Student: The target is a gene transfer agent family protein from Sphingomonadaceae.

Target sequence: MPKLTYLAAQPFAGGTYRMELGPDQIMEIETGMSRSFDHMVTMQRYFGVKPMPIFELFSHIMSGRVEQGEGSIGNPFRSGASMALISNVVRLALIGGGECSPADARQLVADNAPPHCPLQELWNIAAAVMYATLVGIDESGNG

Starting minibinder: NRLLRIMIETAKEFIEELEEALEELEADDEDNEEDIEYVRRALRRARELLREYQRMLEEEEAA

Folding the sequences together gives this model.
């Protein structure tokens, strides 16, 4: 049975969004440059996030969550993930989901991160979409 | 492997786009040396990734 590599309907920012790290997003993670190539697509550059292999990024995102079971909130105190890494994953996932322009994705993340909101929700979403991308999720889980 | 094949195609297209972008930046009269260096680094990484994806695909098909 095929697994989903995306979050079909993720509640976020008062709405619901498809979140997906597709080939373009994976390429941006690993090269630091977006395919659309304008000043807005250099978000990794402006956030100070350096390019890295996607499995390395996954390790950083998941590091504080290794001690927890399913549905865990994670432990930011033990995380190797920075706010910049977490925010960038969610931004790219919104773009990859096809429902947000790059500008809208950037604004949604900015409005829903510290100091406006605790980072925990973004971290949970980043972990979920990375897991879907690299491992896959069941449709019954409907993530 | 379907993902590897998609990533190979994506990387090839991206490399062409980066090469075009670099030509435009190098022809531009603006002070854009930081952008040029950033694109050059991305281009190097994209070329390395393409080779790695191709190597991984060959290994899977040889098995």
């Amino acid at each position: 049975m095929p697994k989903l590599t995306y979050l079909a309907a993720q509640p976020f920012a008062g709405g619901t969004y498809r979140m997906e790290l597709g080939p373009d997003q994976i390429m941006e993670i690993e090269t630091g440059m977006s395919r659309s190539f304008d000043h807005m697509v250099t978000m990794q550059r402006y956030f100070g996030v350096k390019p890295m292999p996607i499995f390395e990024l996954f390790s950083h995102i998941m590091s504080g969550r290794v001690e927890q079971g399913e549905g865990s909130i994670g432990n930011p105190f033990r995380s190797g993930a920075s706010m910049a890494l977490i925010s960038n994953v969610v931004r790219l996932a919104l773009i990859g989901g096809g429902e947000c322009s790059p500008a809208d994705a950037r604004q949604l993340v900015a409005d829903n991160a510290p100091p406006h909101c605790p980072l925990q929700e973004l971290w949970n979403i980043a972990a979920a979409v990375m897991y879907a991308t690299l491992v896959g999720i069941d449709e019954s889980g409907n993530g | 492997n379907r993902l590897l094949r998609i990533m190979i195609e994506t990387a090839k297209e991206f490399i062409e786009e980066l090469e075009e972008a670099l030509e435009e930046l190098e022809a531009d009269d603006e002070d854009n040396e930081e952008d040029i260096e950033y694109v050059r680094r991305a281009l190097r990484r994209a070329r390395e990734l393409l080779r790695e994806y191709q190597r991984m695909l060959e290994e899977e098909e040889a098995a």

Tutor: Every structure and binding outcome here comes from prediction rather than measurement.

Student: What does E17Q+A21F+L49Y+Y53H do? Binder E17 forms a salt bridge with target R35, A21 touches target F37, and L49 and Y53 meet target E30, the tyrosine through a hydrogen bond.

Tutor: Predicted affinity decreases sharply from the starting design, and the variant has no reliable placement on the target. Losing the charge at 17 or reshaping the contact with target E30 could be responsible, but the effects cannot be separated.

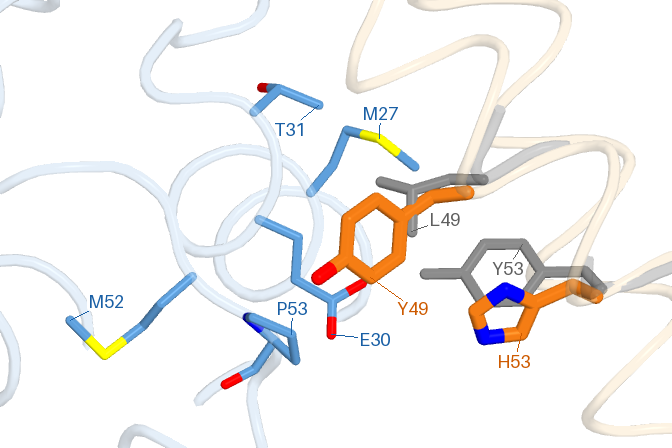
L49Y+Y53H overlaid near target M27, E30 and T31, with old side chains gray, new ones orange and target residues blue. In every panel, a dashed line is a polar contact in that particular model; a bond that most other predictions lack is treated as absent in the text.

Student: And E13W+F14S+R45W+Y53N? Binder E13 pairs with target R35, while F14 lies against target M27, T31, M33, S34 and R35. Binder R45 and Y53 hydrogen-bond to the target's T31 backbone and E30, respectively.

Tutor: This variant greatly underperforms the starting design in silico. Its contacts are uncertain, though it probably gives up too much packing and polar bonding at once.

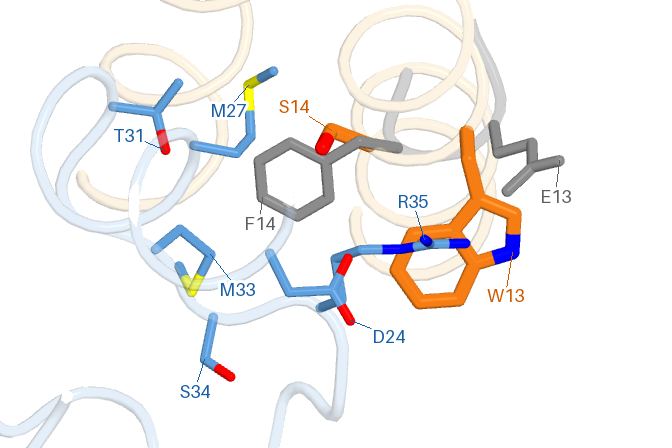
F14S+E13W overlaid near target M27, M33 and R35.

Student: What about F14N alone, replacing that ring beside target M27 and M33?

Tutor: It is disfavored by the calculation, and no clear binding mode emerges. A small polar amide is presumably a poor replacement for a broad nonpolar ring against methionines.

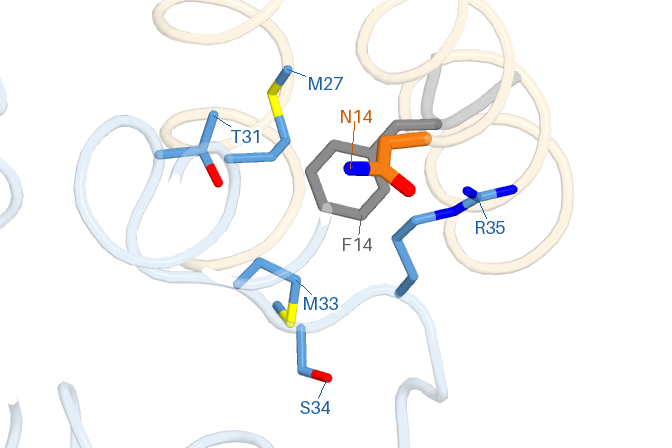
F14N overlaid near target M27, T31, M33, S34 and R35.

Student: How does M7Q+A21L+Y38E+L49S fare? Binder M7 rests on target P23 and I26, A21 on target F37, and L49 on target E30. Binder Y38 hydrogen-bonds to the target's G32 backbone and touches its M33 and R45.

Tutor: Predicted affinity increases greatly, and this variant becomes the incumbent on which further substitutions are made. Binder Q7 keeps the old packing and adds a hydrogen bond to the target's P23 backbone, S49 hydrogen-bonds to target E30, and A11 now meets target M27. Binder L21 only grazes target M33 and M40, as E38 does target T42. A hydroxyl plausibly suits the E30 carboxylate better than leucine does, but no single substitution can take the credit.

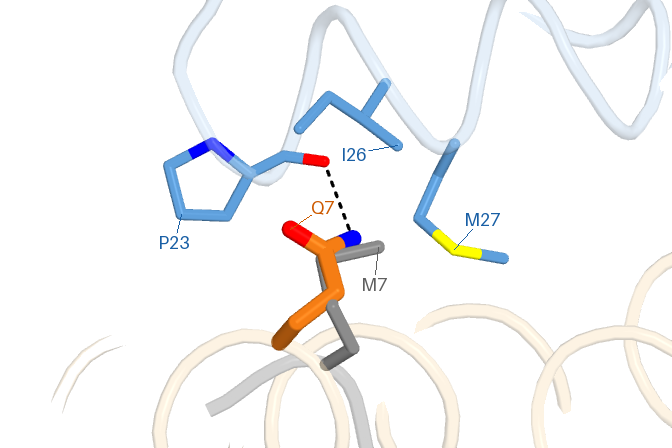
M7Q beside target P23, I26 and M27.

Student: What happens with E17Y, at the glutamate paired with target R35?

Tutor: It is expected to reduce affinity severely relative to the incumbent. The bound arrangement is unresolved, but tyrosine is neutral and bulkier, which suggests that a negative charge beside this arginine matters.

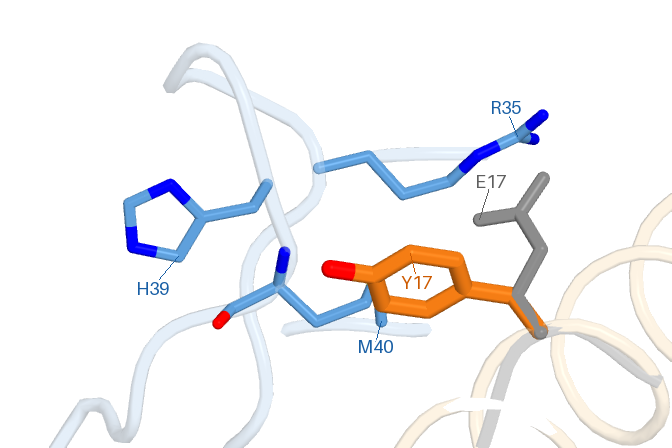
E17Y overlaid near target R35, H39 and M40.

Student: And L3N+T10K+E34Q+Y53I? Binder L3 and E34 just brush target T5 and R45, respectively. T10 sits on target P23, and Y53 hydrogen-bonds to target E30.

Tutor: The calculation strongly disfavors the combination and gives no dependable structure for the complex. Isoleucine cannot make the tyrosine's hydrogen bond, and lysine may crowd target P23, so either could contribute.

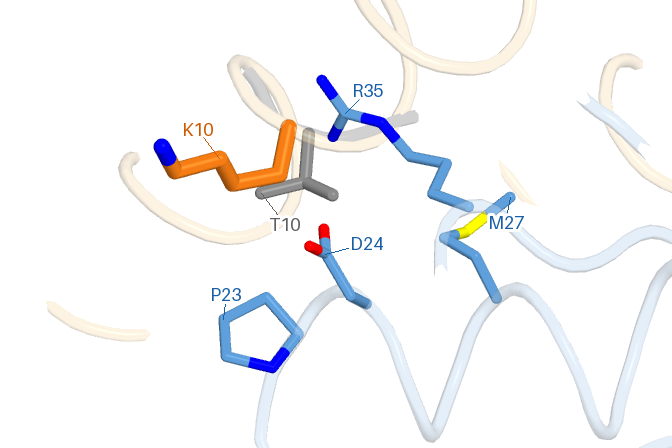
T10K overlaid near target P23, D24, M27 and R35.

Student: Binder L18 leans on target M33. What does L18D do?

Tutor: Predicted affinity decreases steeply, with no trustworthy contacts to inspect. The likely cost is taking a charged group out of water and setting it against methionine, where leucine offers nonpolar packing. Aspartate also tends to destabilize helices.

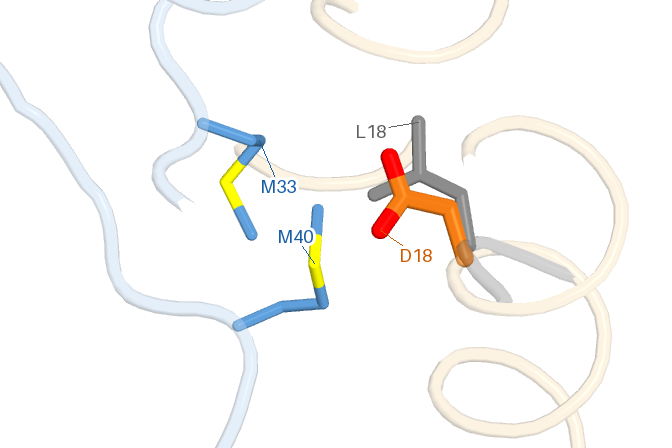
L18D overlaid near target M33 and M40.

Student: What about F14V? In the incumbent, that phenylalanine covers target M27, M33 and R35.

Tutor: It underperforms by a wide margin in silico. The binder shifts, and V14 makes no consistent contact with the target. Together with F14N, this suggests that the position needs size and reach, and that being nonpolar is not enough.

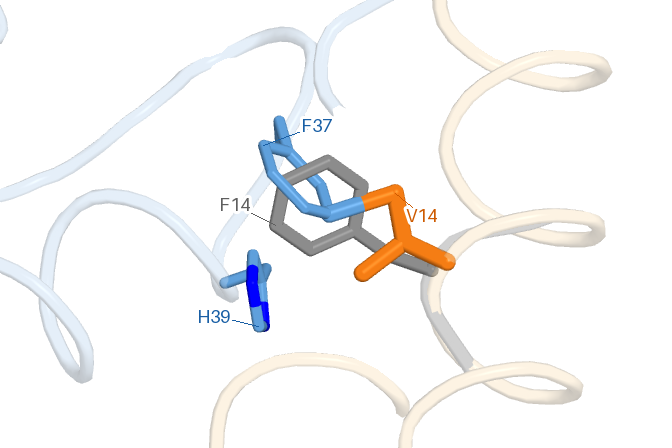
F14V near target F37 and H39, with the old binder laid onto the new pose.

Student: Binder S49 hydrogen-bonds to target E30. How does S49Y compare?

Tutor: A large reduction in affinity is expected, and the binder's position becomes doubtful. Tyrosine keeps a hydroxyl but carries it much farther from the backbone, on a ring that may not fit beside target E30.

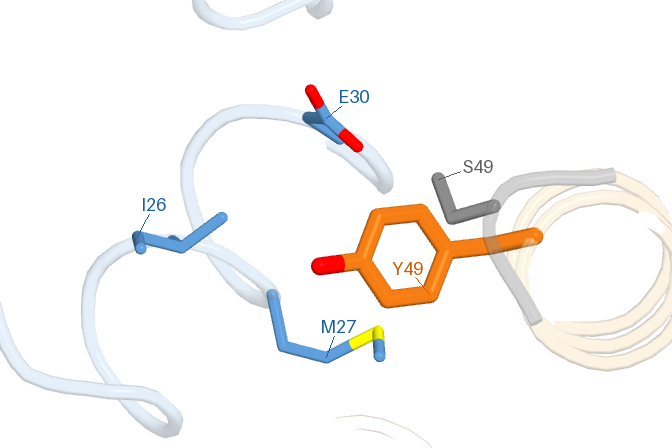
S49Y beside target I26, M27 and E30.

Student: And Q7L+T10S+L21D+S49I? Binder Q7 bonds to the target's P23 backbone and touches its I26, T10 rests on target P23, L21 skims target M33 and M40, and S49 bonds to target E30.

Tutor: This variant is heavily disfavored by the calculation, which cannot place it with confidence. Leucine and isoleucine lack side-chain hydrogen-bonding groups, and aspartate brings charge near methionines. Any of these changes might matter.

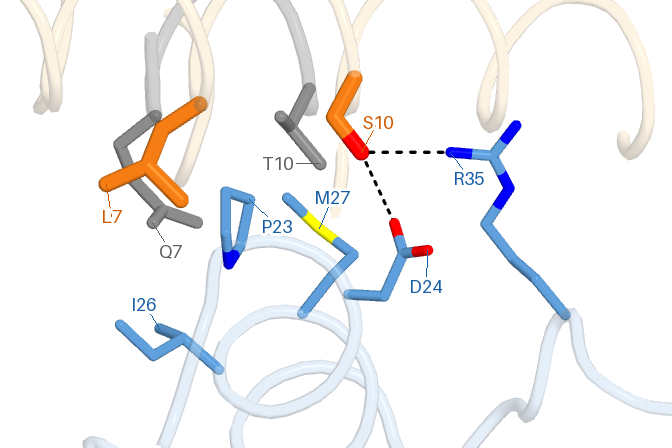
Q7L+T10S beside target P23, D24, I26 and M27.

Student: What does S49H do in place of the serine bonded to target E30?

Tutor: Predicted affinity again decreases greatly, and the new contacts are unknown. Histidine, like tyrosine, can form hydrogen bonds, so the two results point toward a limit on size or geometry at binder position 49.

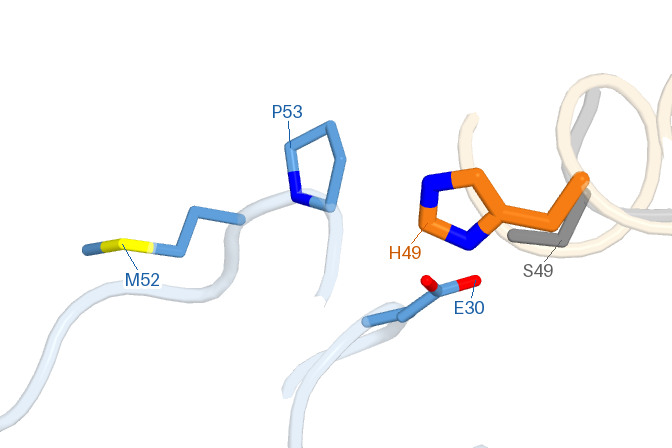
S49H overlaid near target E30, M52 and P53.

Student: How about F14A+E17F+A46V+Y53F? Binder F14 covers target M27, M33 and R35, E17 pairs with that arginine, A46 lightly touches target M27 and T31, and Y53 bonds to target E30.

Tutor: It substantially underperforms the incumbent in silico, with no convincing bound arrangement. It removes the ring at 14 and the charge at 17, both positions that are sensitive to single substitutions. The large loss therefore tells us little about A46V or Y53F individually.

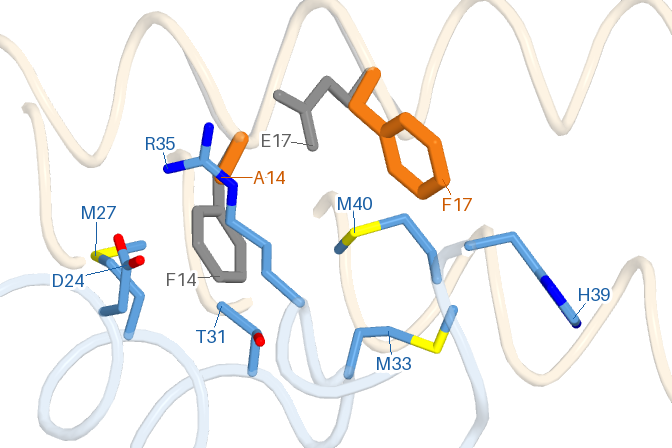
F14A+E17F overlaid near target M27, M33, R35 and M40.

Student: Binder L3 makes only glancing contact with target T5. What follows from L3F?

Tutor: This variant outperforms the incumbent in silico and replaces it. F3 settles against target I26 and L134, so the larger ring seems to reach a nonpolar patch that leucine misses. Elsewhere, binder T10 gains contact with target M27 and binder D35 with target M40, while Q7 loses its hydrogen bond to the target's P23 backbone.

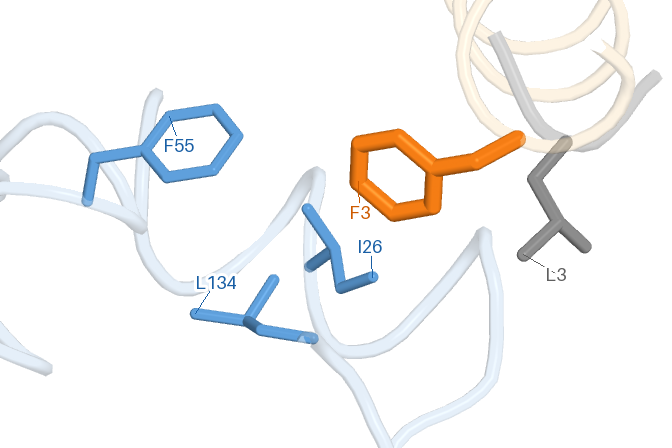
L3F near target I26, F55 and L134, with the old binder laid onto the new pose.

Student: What about Q7M, restoring the starting residue where glutamine now lies against target P23 and I26?

Tutor: Predicted affinity is essentially unchanged, so the incumbent keeps Q7. Methionine holds the same contacts and adds target M27, but binder F3 loses target L134 and T10 loses target M27. These changes may cancel. The result also hints that M7Q is not the main source of the earlier gain, although the background now includes F3.

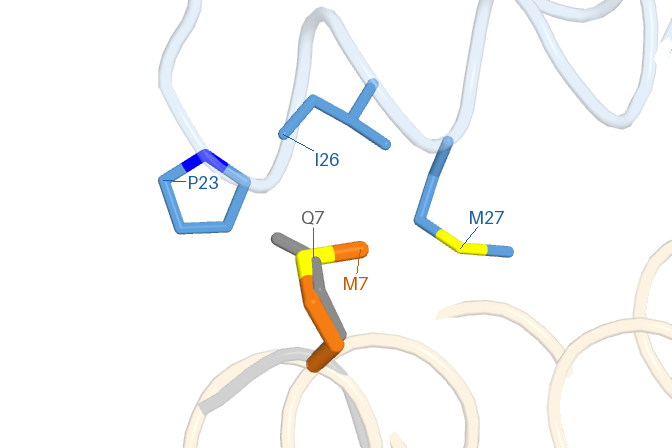
Q7M beside target P23, I26 and M27.

Student: The binder's R45 lies along target T31 and P51. How does R45K fare?

Tutor: It is expected to reduce affinity. Lysine still touches target T31 but misses P51. Binder T10 also loses target M27, while Q7 regains its bond to the target's P23 backbone. Since the positive charge is retained, arginine's longer reach and flat end group probably make the difference.

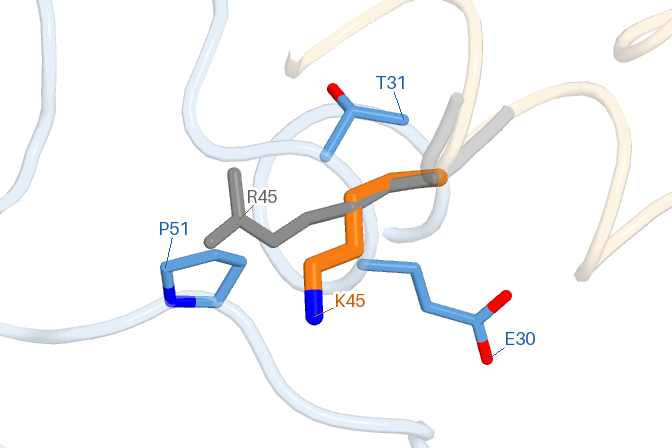
Binder R45K beside target E30, T31 and P51.

Student: And E13Y+E38I+R45T+A46Y? Binder E13 pairs with target R35, E38 rests on target M40, binder R45 meets target T31 and P51, and A46 grazes target M27 and T31.

Tutor: The calculation disfavors it strongly and leaves the interface undefined. Losing a salt bridge, shortening residue 45 and putting a bulky ring in place of alanine are all plausible causes, but none is isolated here.

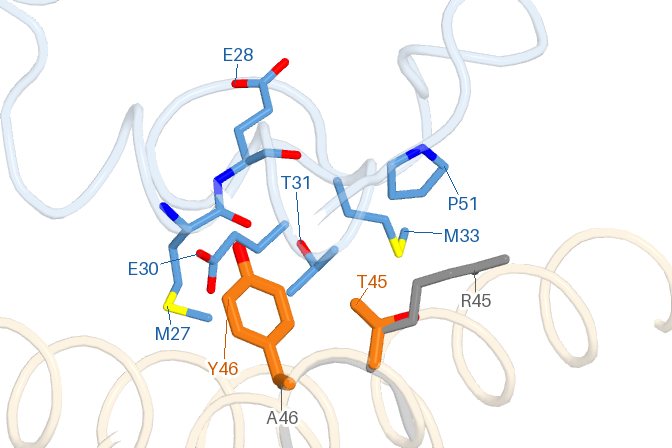
Binder A46Y+R45T overlaid near target M27, E30, T31 and P51.

Student: Which design comes out best overall?

Tutor: The incumbent carrying L3F+M7Q+A21L+Y38E+L49S. Its interface is confidently modelled, and its predicted affinity is far above that of the starting design.

Final sequence: NRFLRIQIETAKEFIEELEELLEELEADDEDNEEDIEEVRRALRRARESLREYQRMLEEEEAA

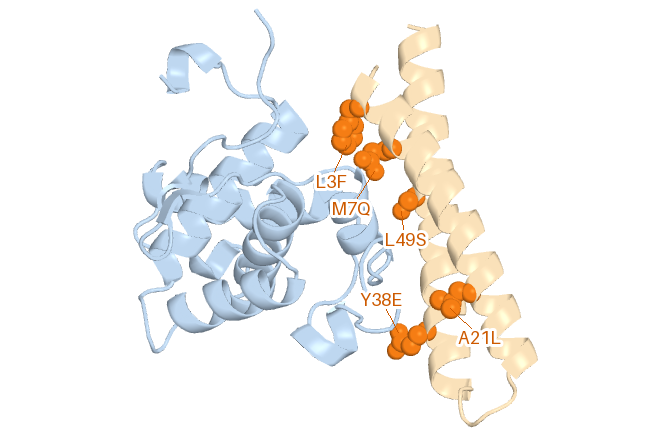
The whole final complex, with the target pale blue, the binder pale orange and side chains that differ from the start as orange spheres.

Student: So what does this target want from a binder?

Tutor: On the binder's first helix, the predictions favor nonpolar packing bordered by negative charge. F14 supplies a large ring against target M27 and M33, L18 also covers M33, and F3 reaches target I26 and L134. Binder E13 and E17 pair with target R35, though only E17 is tested alone. Position 7 accepts either glutamine or methionine.

On the second helix, they favor a small hydrogen-bond donor, serine, at 49 facing target E30, and arginine over lysine at 45 against target T31 and P51. Binder Y53 also bonds to target E30, but its importance is less certain because it changes only in combinations.

The predictions argue against shrinking binder F14, putting an acid at 18, trading the charge at 17 for an aromatic ring, or placing a bulky side chain at 49.